Substitutions in an antibody Fv designed against a CENP-V/GFA domain-containing protein

The starting design was an antibody Fv modelled against a CENP-V/GFA domain-containing protein from Alphaproteobacteria. All structures and outcomes described here are computed predictions, unverified by experiment.

Target: MPKRKTFTGGCLCGNITFRVEGPPVWPHYCSCSMCQKWSGAPAMGWVDFPLAGLAWTRGTPKLVRTPQKSQRGFCPDCGSGLFAQDDGSDTICLTIGVIDQKNSLVPESHSYRGKAPKWLCLAVPEPKSDA

Starting design: VH: EVQLQESGPSLVKPSQTLSLTCSVTGDSIALYKVSWIRKFPGNKLEYMGYINHTGSTDYHPSLKSRISITRDTSKNQYYLQLNSVTTEDTATYYCARFLSQYWGQGTSVTVSS VL: DIVLTQSPATLSVTPGDSVSLSCRASQSENGKFHWYQQKSHESPRLLIKYPTIRASGIPSRFSGSGSGTDFTLSINSVETEDFGMYFCQQTDGGMATFGGGTKLEIK

A model of the two together, with the target as the first chain:
Amino acid sequence: MPKRKTFTGGCLCGNITFRVEGPPVWPHYCSCSMCQKWSGAPAMGWVDFPLAGLAWTRGTPKLVRTPQKSQRGFCPDCGSGLFAQDDGSDTICLTIGVIDQKNSLVPESHSYRGKAPKWLCLAVPEPKSDA
Amino acid sequence: EVQLQESGPSLVKPSQTLSLTCSVTGDSIALYKVSWIRKFPGNKLEYMGYINHTGSTDYHPSLKSRISITRDTSKNQYYLQLNSVTTEDTATYYCARFLSQYWGQGTSVTVSS
Amino acid sequence: DIVLTQSPATLSVTPGDSVSLSCRASQSENGKFHWYQQKSHESPRLLIKYPTIRASGIPSRFSGSGSGTDFTLSINSVETEDFGMYFCQQTDGGMATFGGGTKLEIK
Repeated sequence: MPKRKTFTGGCLCGNITFRVEGPPVWPHYCSCSMCQKWSGAPAMGWVDFPLAGLAWTRGTPKLVRTPQKSQRGFCPDCGSGLFAQDDGSDTICLTIGVIDQKNSLVPESHSYRGKAPKWLCLAVPEPKSDA
Repeated sequence: EVQLQESGPSLVKPSQTLSLTCSVTGDSIALYKVSWIRKFPGNKLEYMGYINHTGSTDYHPSLKSRISITRDTSKNQYYLQLNSVTTEDTATYYCARFLSQYWGQGTSVTVSS
Repeated sequence: DIVLTQSPATLSVTPGDSVSLSCRASQSENGKFHWYQQKSHESPRLLIKYPTIRASGIPSRFSGSGSGTDFTLSINSVETEDFGMYFCQQTDGGMATFGGGTKLEIK
């Protein structure tokens, strides 16, 4: 069988939906201050996809500029955070929670773990940690 | 299998324009970003710039006034042009797709009288 | 602009030794930090991606650690094929920056 990987998802209210062709790259957690303030959670889950494989199948996100030459997209109707993107990138970084196939997107690392609240108990599943 | 291959002159005179080609086989270039990197004789790497899948470019600030990266999707090729070269532009030049880690083998260019 | 400072510039070792190479970023990391190896007359080869994840086909004696601005590449029990140049790299706004390199050479 072809190894084409198709992922789908959308915002809470359904006004924005998407399809993206794989492969997924670097599923991970992030606890930087921007991720915490943007989501209201102690960590966000992220995964990159090739930008060329992305199609917005309903609506399009509203954009906001963010520090470090980047932007984030969200649904202006329900507030769902959908993606981050560095300027000039040929990938798009989607939030794992809006992806229908999220169970297959196993986090590989946790960026800025030391910035998370001390009570956060979030493990990166093993494969061998090299850190 | 995707392969990238750099080609062009191995010797260029100062003040002339260096023109290099990156030929891609095994995949269409229309959907991908390619970067140009050079290695100086002292084993220093410099990221020169990119052209992305839309044809948009960005360049290292020190090169902006003299560099151009272009592509021709019908020929499946990328091009690097560096104007007004000096002996400090002597290097091995690479094209690369970082996302999937495809690199050309490199082409050595000497700038001398 | 991000500046990556690698140290030491040269590291002379005997095969079998374990070593650590350092890279310091001038700005806080964004997770898009990588390590490359380059041997003479070869193209750069990705070793470690997203500071801690070994690239496909890379031996387990290579490992990466660090966060923020300080990163380390470790090689346990250096083998003769490991001698060469090592570069750190970080992406900033779609552009990349390489460190100045560390030469790993036989003592």

Numbering is sequential along each chain. Binder residues are marked HC (heavy chain) or LC (light chain), and unmarked residues belong to the target.

The Fv sat across the target's acidic D86–T91 stretch. HC K33 lay against D90, HC Y50 against G88 and HC L99 against T91, while LC K32 formed a salt bridge with D86 and LC G94 made a backbone hydrogen bond with D87. On one flank, HC L31 and HC H53 met the helical residues A52 and L51. Elsewhere, LC Y50 covered V25 and W26, LC I53 touched E108, and LC S28 and LC E29 hydrogen-bonded to Y112. The best design at each stage served as the baseline for the next round.

Round 1. The substitutions were HC K33T (CDR-H1), HC F98L (CDR-H3), LC G31H (CDR-L1) and LC D92E (CDR-L3). HC K33 had packed against D90 with a backbone hydrogen bond, and HC F98 had no stable contact. LC G31 had grazed W26 and S111, and LC D92 had grazed Q68 and K69. Computationally, the variant bound far more favorably than the starting design, and it became the baseline. In a shifted pose, HC T33 kept the backbone bond, added a side-chain bond to D90 and touched G88. LC H31 packed against W26 and S111, LC E92 reached Q68, and HC L98 made no lasting contact. HC N52 also gained a hydrogen bond to the D87 backbone. A closer fit at several sites probably helped, but no single substitution could be credited.

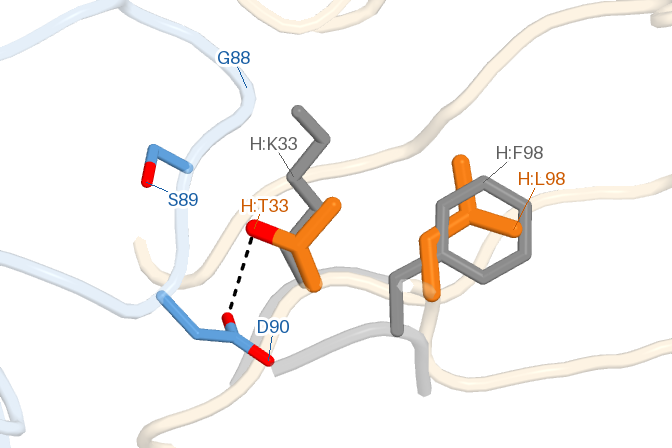
HC K33T and HC F98L near G88, S89 and D90, with the old binder laid onto the new pose (old side chains gray, new ones orange, target residues blue). Each close-up shows one of several predicted models, with close polar atoms joined by dashes; a bond that most other predictions lack is treated as absent in the text.

Round 2. HC H53N replaced a CDR-H2 histidine that rested on L51. The variant was predicted to underperform the baseline by a wide margin. Asparagine only brushed L51, suggesting that the leucine needed the broader surface of the ring.

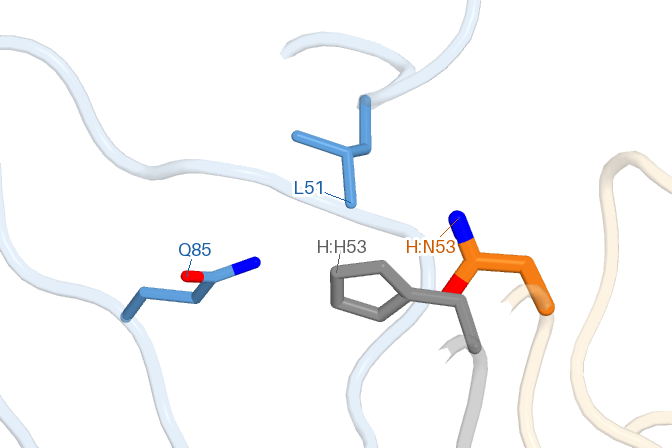
HC H53N beside L51 and Q85.

Round 3. HC N52S changed the CDR-H2 residue that hydrogen-bonded to the D87 backbone. Modelled binding was much weaker than the baseline's. Serine lost that bond and merely grazed G88, and the hydrogen bonds from LC S28 to Y112 and LC N30 to S111 also disappeared. The shorter side chain probably could not reach the backbone as the amide had.

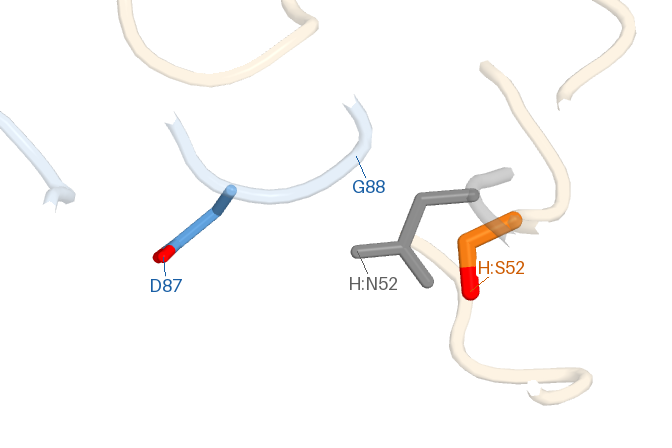
HC N52S beside D87 and G88.

Round 4. HC T33D replaced the threonine that touched G88 and hydrogen-bonded to D90. In predicted binding, this made the Fv far inferior to the baseline. No reliable pose emerged. Aspartate would exchange a hydrogen-bond donor for a negative charge beside D90, so repulsion was a likely cause.

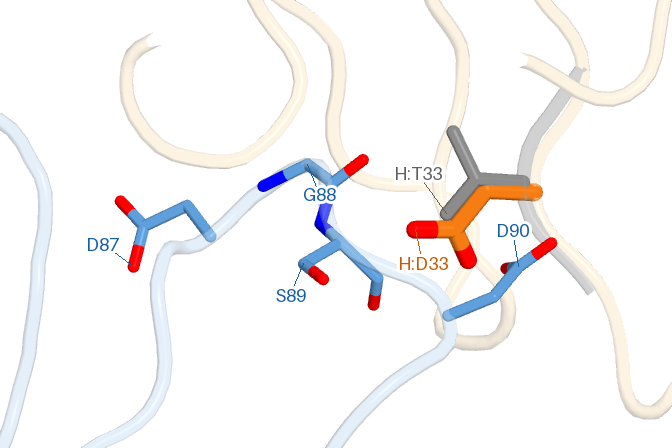
HC T33D near D87, G88, S89 and D90, with the variant laid onto the earlier pose.

Round 5. HC A30T, HC N52D, HC S100D and LC I53K were combined. HC A30 and HC S100 had no stable contacts, HC N52 bonded to the D87 backbone, and LC I53 in CDR-L2 lay against W26. The computed binding compared very unfavorably with the baseline. LC K53 formed a salt bridge with E108, but HC D52 touched G88 without the D87 bond, and HC T30 and HC D100 remained unengaged. Losing the amide donor and adding acids near an acidic loop may have outweighed the new salt bridge.

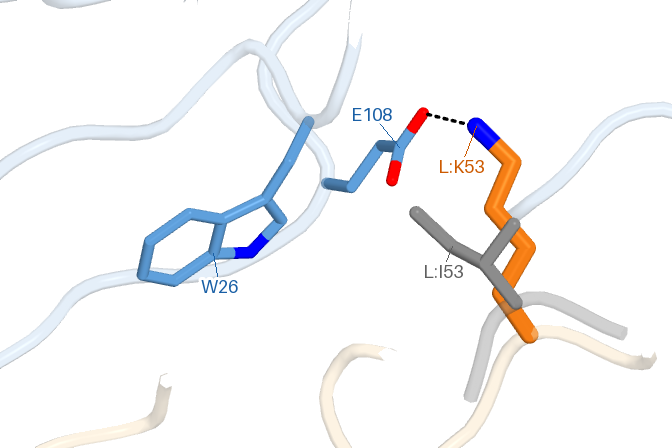
LC I53K beside W26 and E108.

Round 6. The substitutions were HC Y32R, HC H53I, LC N30L and LC G93S. HC Y32 had packed against A52 and D90, and HC H53 against L51. LC N30 had touched Y112 and bonded through its backbone to S111, while LC G93 shared a backbone hydrogen bond with G88. The variant was predicted to fall far short of the baseline. Its placement was too uncertain to assign contacts. Removing the rings near L51 and A52 may have contributed, although the light-chain changes could also have been responsible.

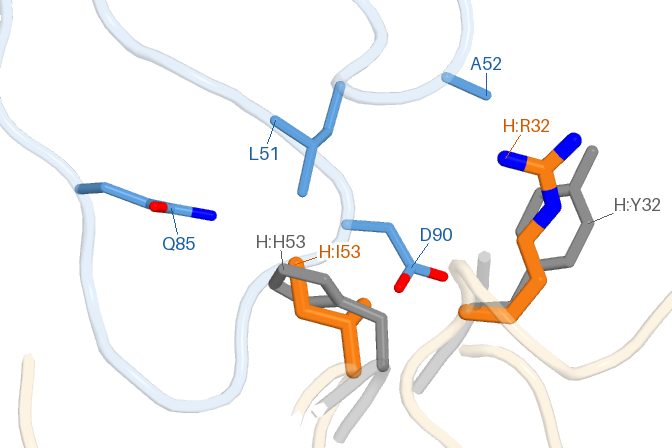
HC Y32R and HC H53I near L51, A52, Q85 and D90, with the variant laid onto the earlier pose.

Round 7. HC Y32F, HC N52S, LC H31D and LC G93F were introduced together. The original residues had contacted A52 and D90, the D87 backbone, W26 and S111, and the G88 backbone, respectively. The variant was expected to bind less strongly than the baseline. HC F32 and HC S52 made only glancing contacts, and LC D31 kept W26 but not S111. LC F93 gave up the G88 bond and packed against Q68, K69 and D86. The decline was smaller than with HC N52S alone, so the other changes may together have compensated in part.

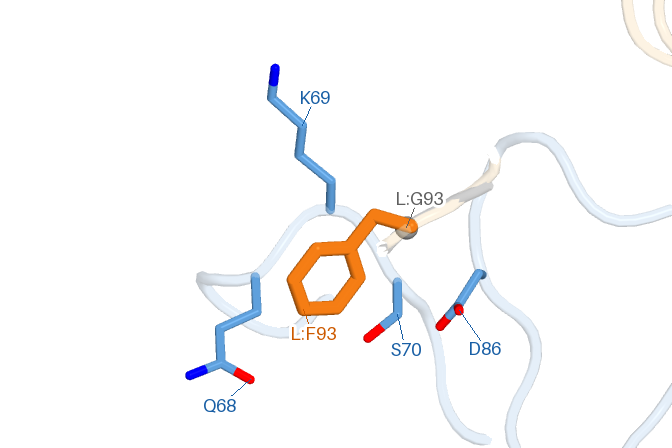
LC G93F beside Q68, K69, S70 and D86.

Round 8. LC Y50F removed the hydroxyl from a CDR-L2 tyrosine that covered V25 and W26 and hydrogen-bonded to D48. Predicted binding was far inferior to that of the baseline, and the model found no dependable pose. Because the ring was retained, the hydroxyl appeared important, perhaps for anchoring it near D48.

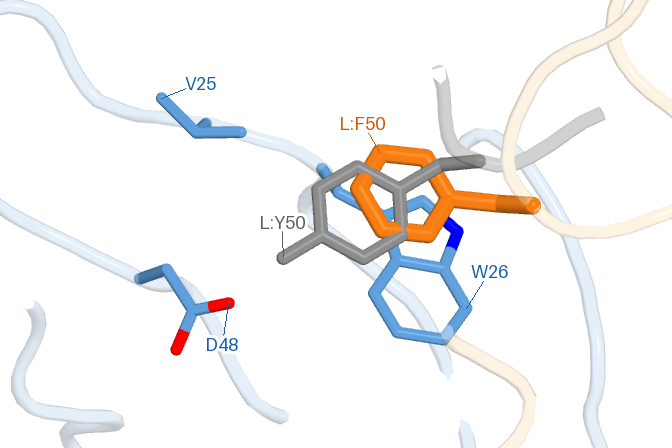
LC Y50F beside V25, W26 and D48.

Round 9. This round combined HC D58T, LC E29Y, LC Y50S and LC G94F. HC D58 had formed a salt bridge with K69, LC E29 had packed against and backbone-bonded to Y112, LC Y50 had contacted V25, W26 and D48, and LC G94 had skimmed D86, G88 and S89. Computationally, the variant bound much less favorably than the baseline. Its pose was unresolved. Loss of the tyrosine or of the salt bridge was a plausible cause, but neither was isolated.

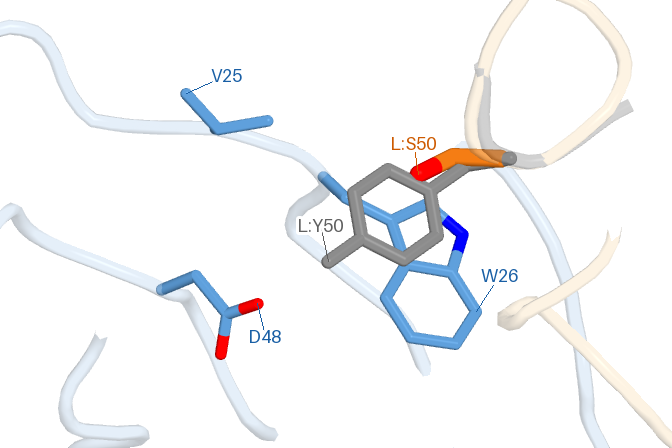
LC Y50S near V25, W26 and D48, with the variant laid onto the earlier pose.

Round 10. HC L99S replaced a CDR-H3 leucine that had held no stable contact since round 1. The variant was predicted to outperform the baseline, and it was carried forward. HC S99 hydrogen-bonded to D90, while HC T33 exchanged its side-chain bond to D90 for packing. LC E29 gained a bond to the G114 backbone, and LC I53 regained E108. A small hydroxyl donor probably suited the nearby carboxylate better than an unengaged hydrophobic group.

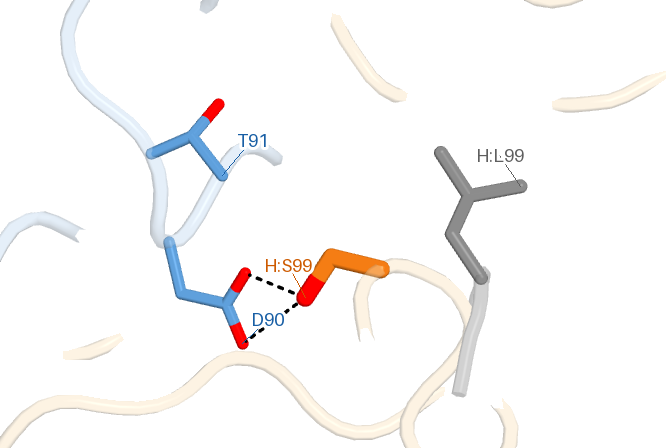
HC L99S beside D90 and T91.

Round 11. The substitutions were HC L31P, HC D58E, LC E29Y and LC G94L. HC L31 had rested on A52, HC D58 had paired with K69, LC E29 had contacted Y112 and G114, and LC G94 had skimmed D86, G88 and S89. Modelled binding was much weaker than that of the new baseline, with no trustworthy pose. Proline may have distorted CDR-H1, or the bulkier light-chain residues may have fitted poorly. As in round 9, the effects could not be separated.

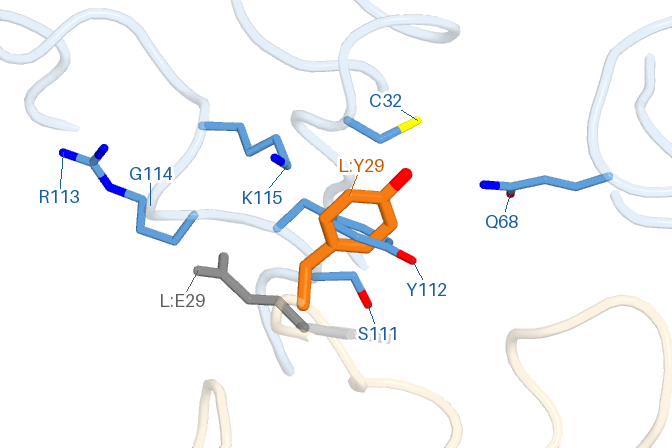
LC E29Y near C32, Q68, S111, Y112, R113, G114 and K115, with the variant laid onto the earlier pose.

Round 12. HC N52T replaced the asparagine bonded to the D87 backbone. In predicted binding, the variant was inferior to the baseline. Threonine packed against G88 without that bond, and HC Y50 lost both its D87 contact and its hydrogen bond to the G88 backbone. Like serine and aspartate, threonine apparently could not stand in for the amide.

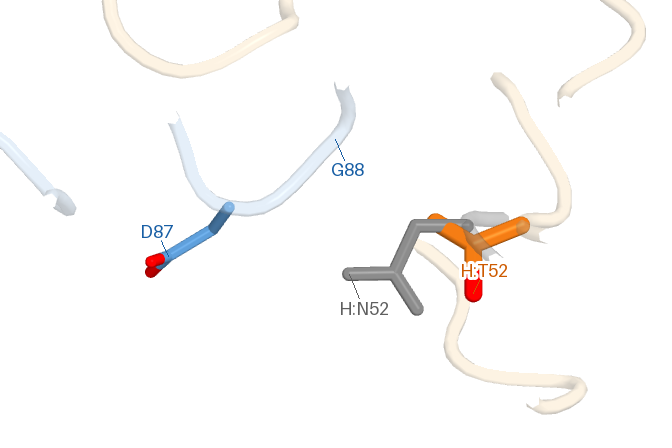
HC N52T beside D87 and G88.

Round 13. LC G94K added a long, charged side chain to CDR-L3, where glycine had lightly touched D86, G88 and S89. The computed binding was far less favorable than the baseline's. Despite the acidic loop, lysine found no stable partner. The pose shifted, with HC L31 meeting R4, HC Y32 moving from D90 to P50, and HC T33 losing G88. This position probably had too little room for a large residue, consistent with rounds 9 and 11.

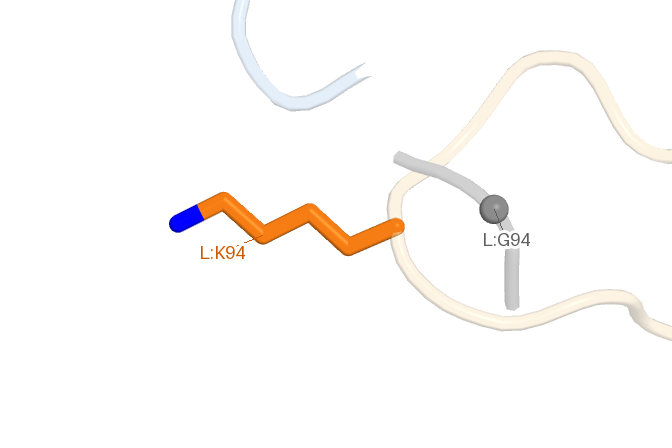
LC G94K, with the old binder laid onto the new pose and no target residue close enough to be drawn.

Round 14. HC L31I, HC Y50A, HC S99G and LC R54I were combined. HC L31 had touched A52, HC Y50 had packed against D87 and G88 and bonded to the G88 backbone, HC S99 had bonded to D90, and LC R54 had grazed D130. The variant was predicted to underperform the baseline severely. It could not be placed with confidence. Stripping the tyrosine and serine side chains from the acidic loop was a likely explanation, though neither change was tested alone.

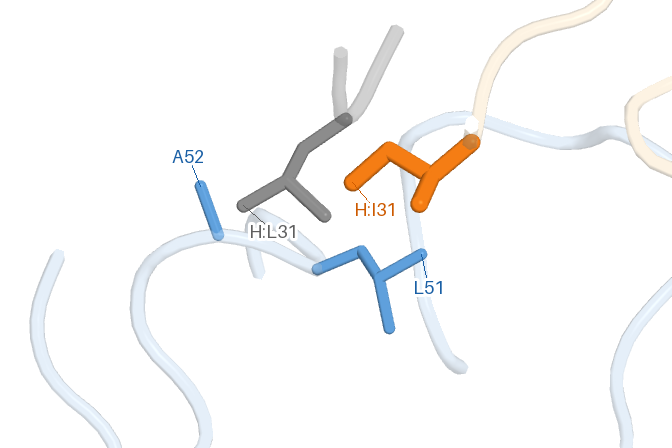
HC L31I beside L51 and A52.

Round 15. The substitutions were HC N52S, HC S100L, LC N30S and LC H31D. HC N52 had bonded to the D87 backbone, HC S100 had no stable contact, LC N30 had grazed Y112, and LC H31 had packed against W26 and S111. The variant was expected to bind less strongly than the baseline. LC S30 made a backbone bond to Y112, LC D31 bonded to S111 but left W26, and HC L100 remained unengaged. HC S52 touched G88 without the D87 bond, and HC Y50 loosened as in round 12. The new hydrogen bonds apparently did not offset these losses.

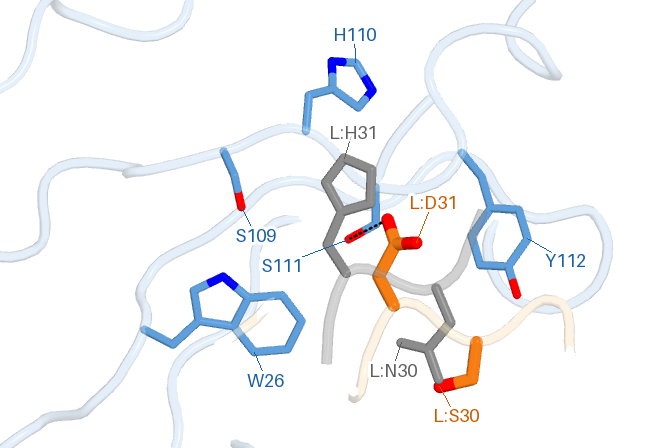
LC H31D and LC N30S near W26, S109, H110, S111 and Y112.

The best design overall came from round 10 and carried HC K33T, HC F98L, HC L99S, LC G31H and LC D92E. It had a confidently modelled interface and was predicted to bind far better than the starting design.

Final design: VH: EVQLQESGPSLVKPSQTLSLTCSVTGDSIALYTVSWIRKFPGNKLEYMGYINHTGSTDYHPSLKSRISITRDTSKNQYYLQLNSVTTEDTATYYCARLSSQYWGQGTSVTVSS VL: DIVLTQSPATLSVTPGDSVSLSCRASQSENHKFHWYQQKSHESPRLLIKYPTIRASGIPSRFSGSGSGTDFTLSINSVETEDFGMYFCQQTEGGMATFGGGTKLEIK

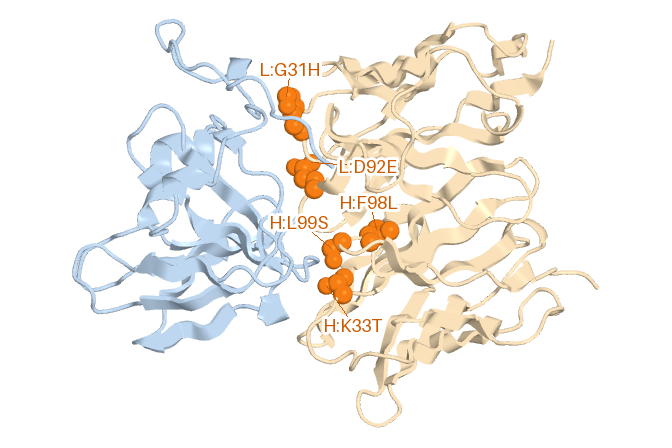
The whole final complex, with the target in pale blue, the binder in pale orange and side chains that differ from the start as orange spheres.

For this target, the predictions favored neutral hydrogen-bond donors along the D87–D90 loop: an amide at HC 52, small hydroxyl residues at HC 33 and HC 99, and tyrosine at HC 50. They also favored rings on the flanks, with histidine at HC 53 against L51 and tyrosine at LC 50 over V25 and W26. The tyrosine's hydroxyl appeared necessary, although its D48 bond was not evident in the final model. Less directly supported were HC Y32 against A52 and D90, LC H31 against W26 and S111, LC E29 at Y112, LC E92 at Q68, and the salt bridges from LC K32 to D86 and HC D58 to K69. The predictions argued against an acid at HC 33, replacement of the HC 52 amide, loss of the HC 53 ring or LC 50 hydroxyl, and a large side chain in place of LC G94.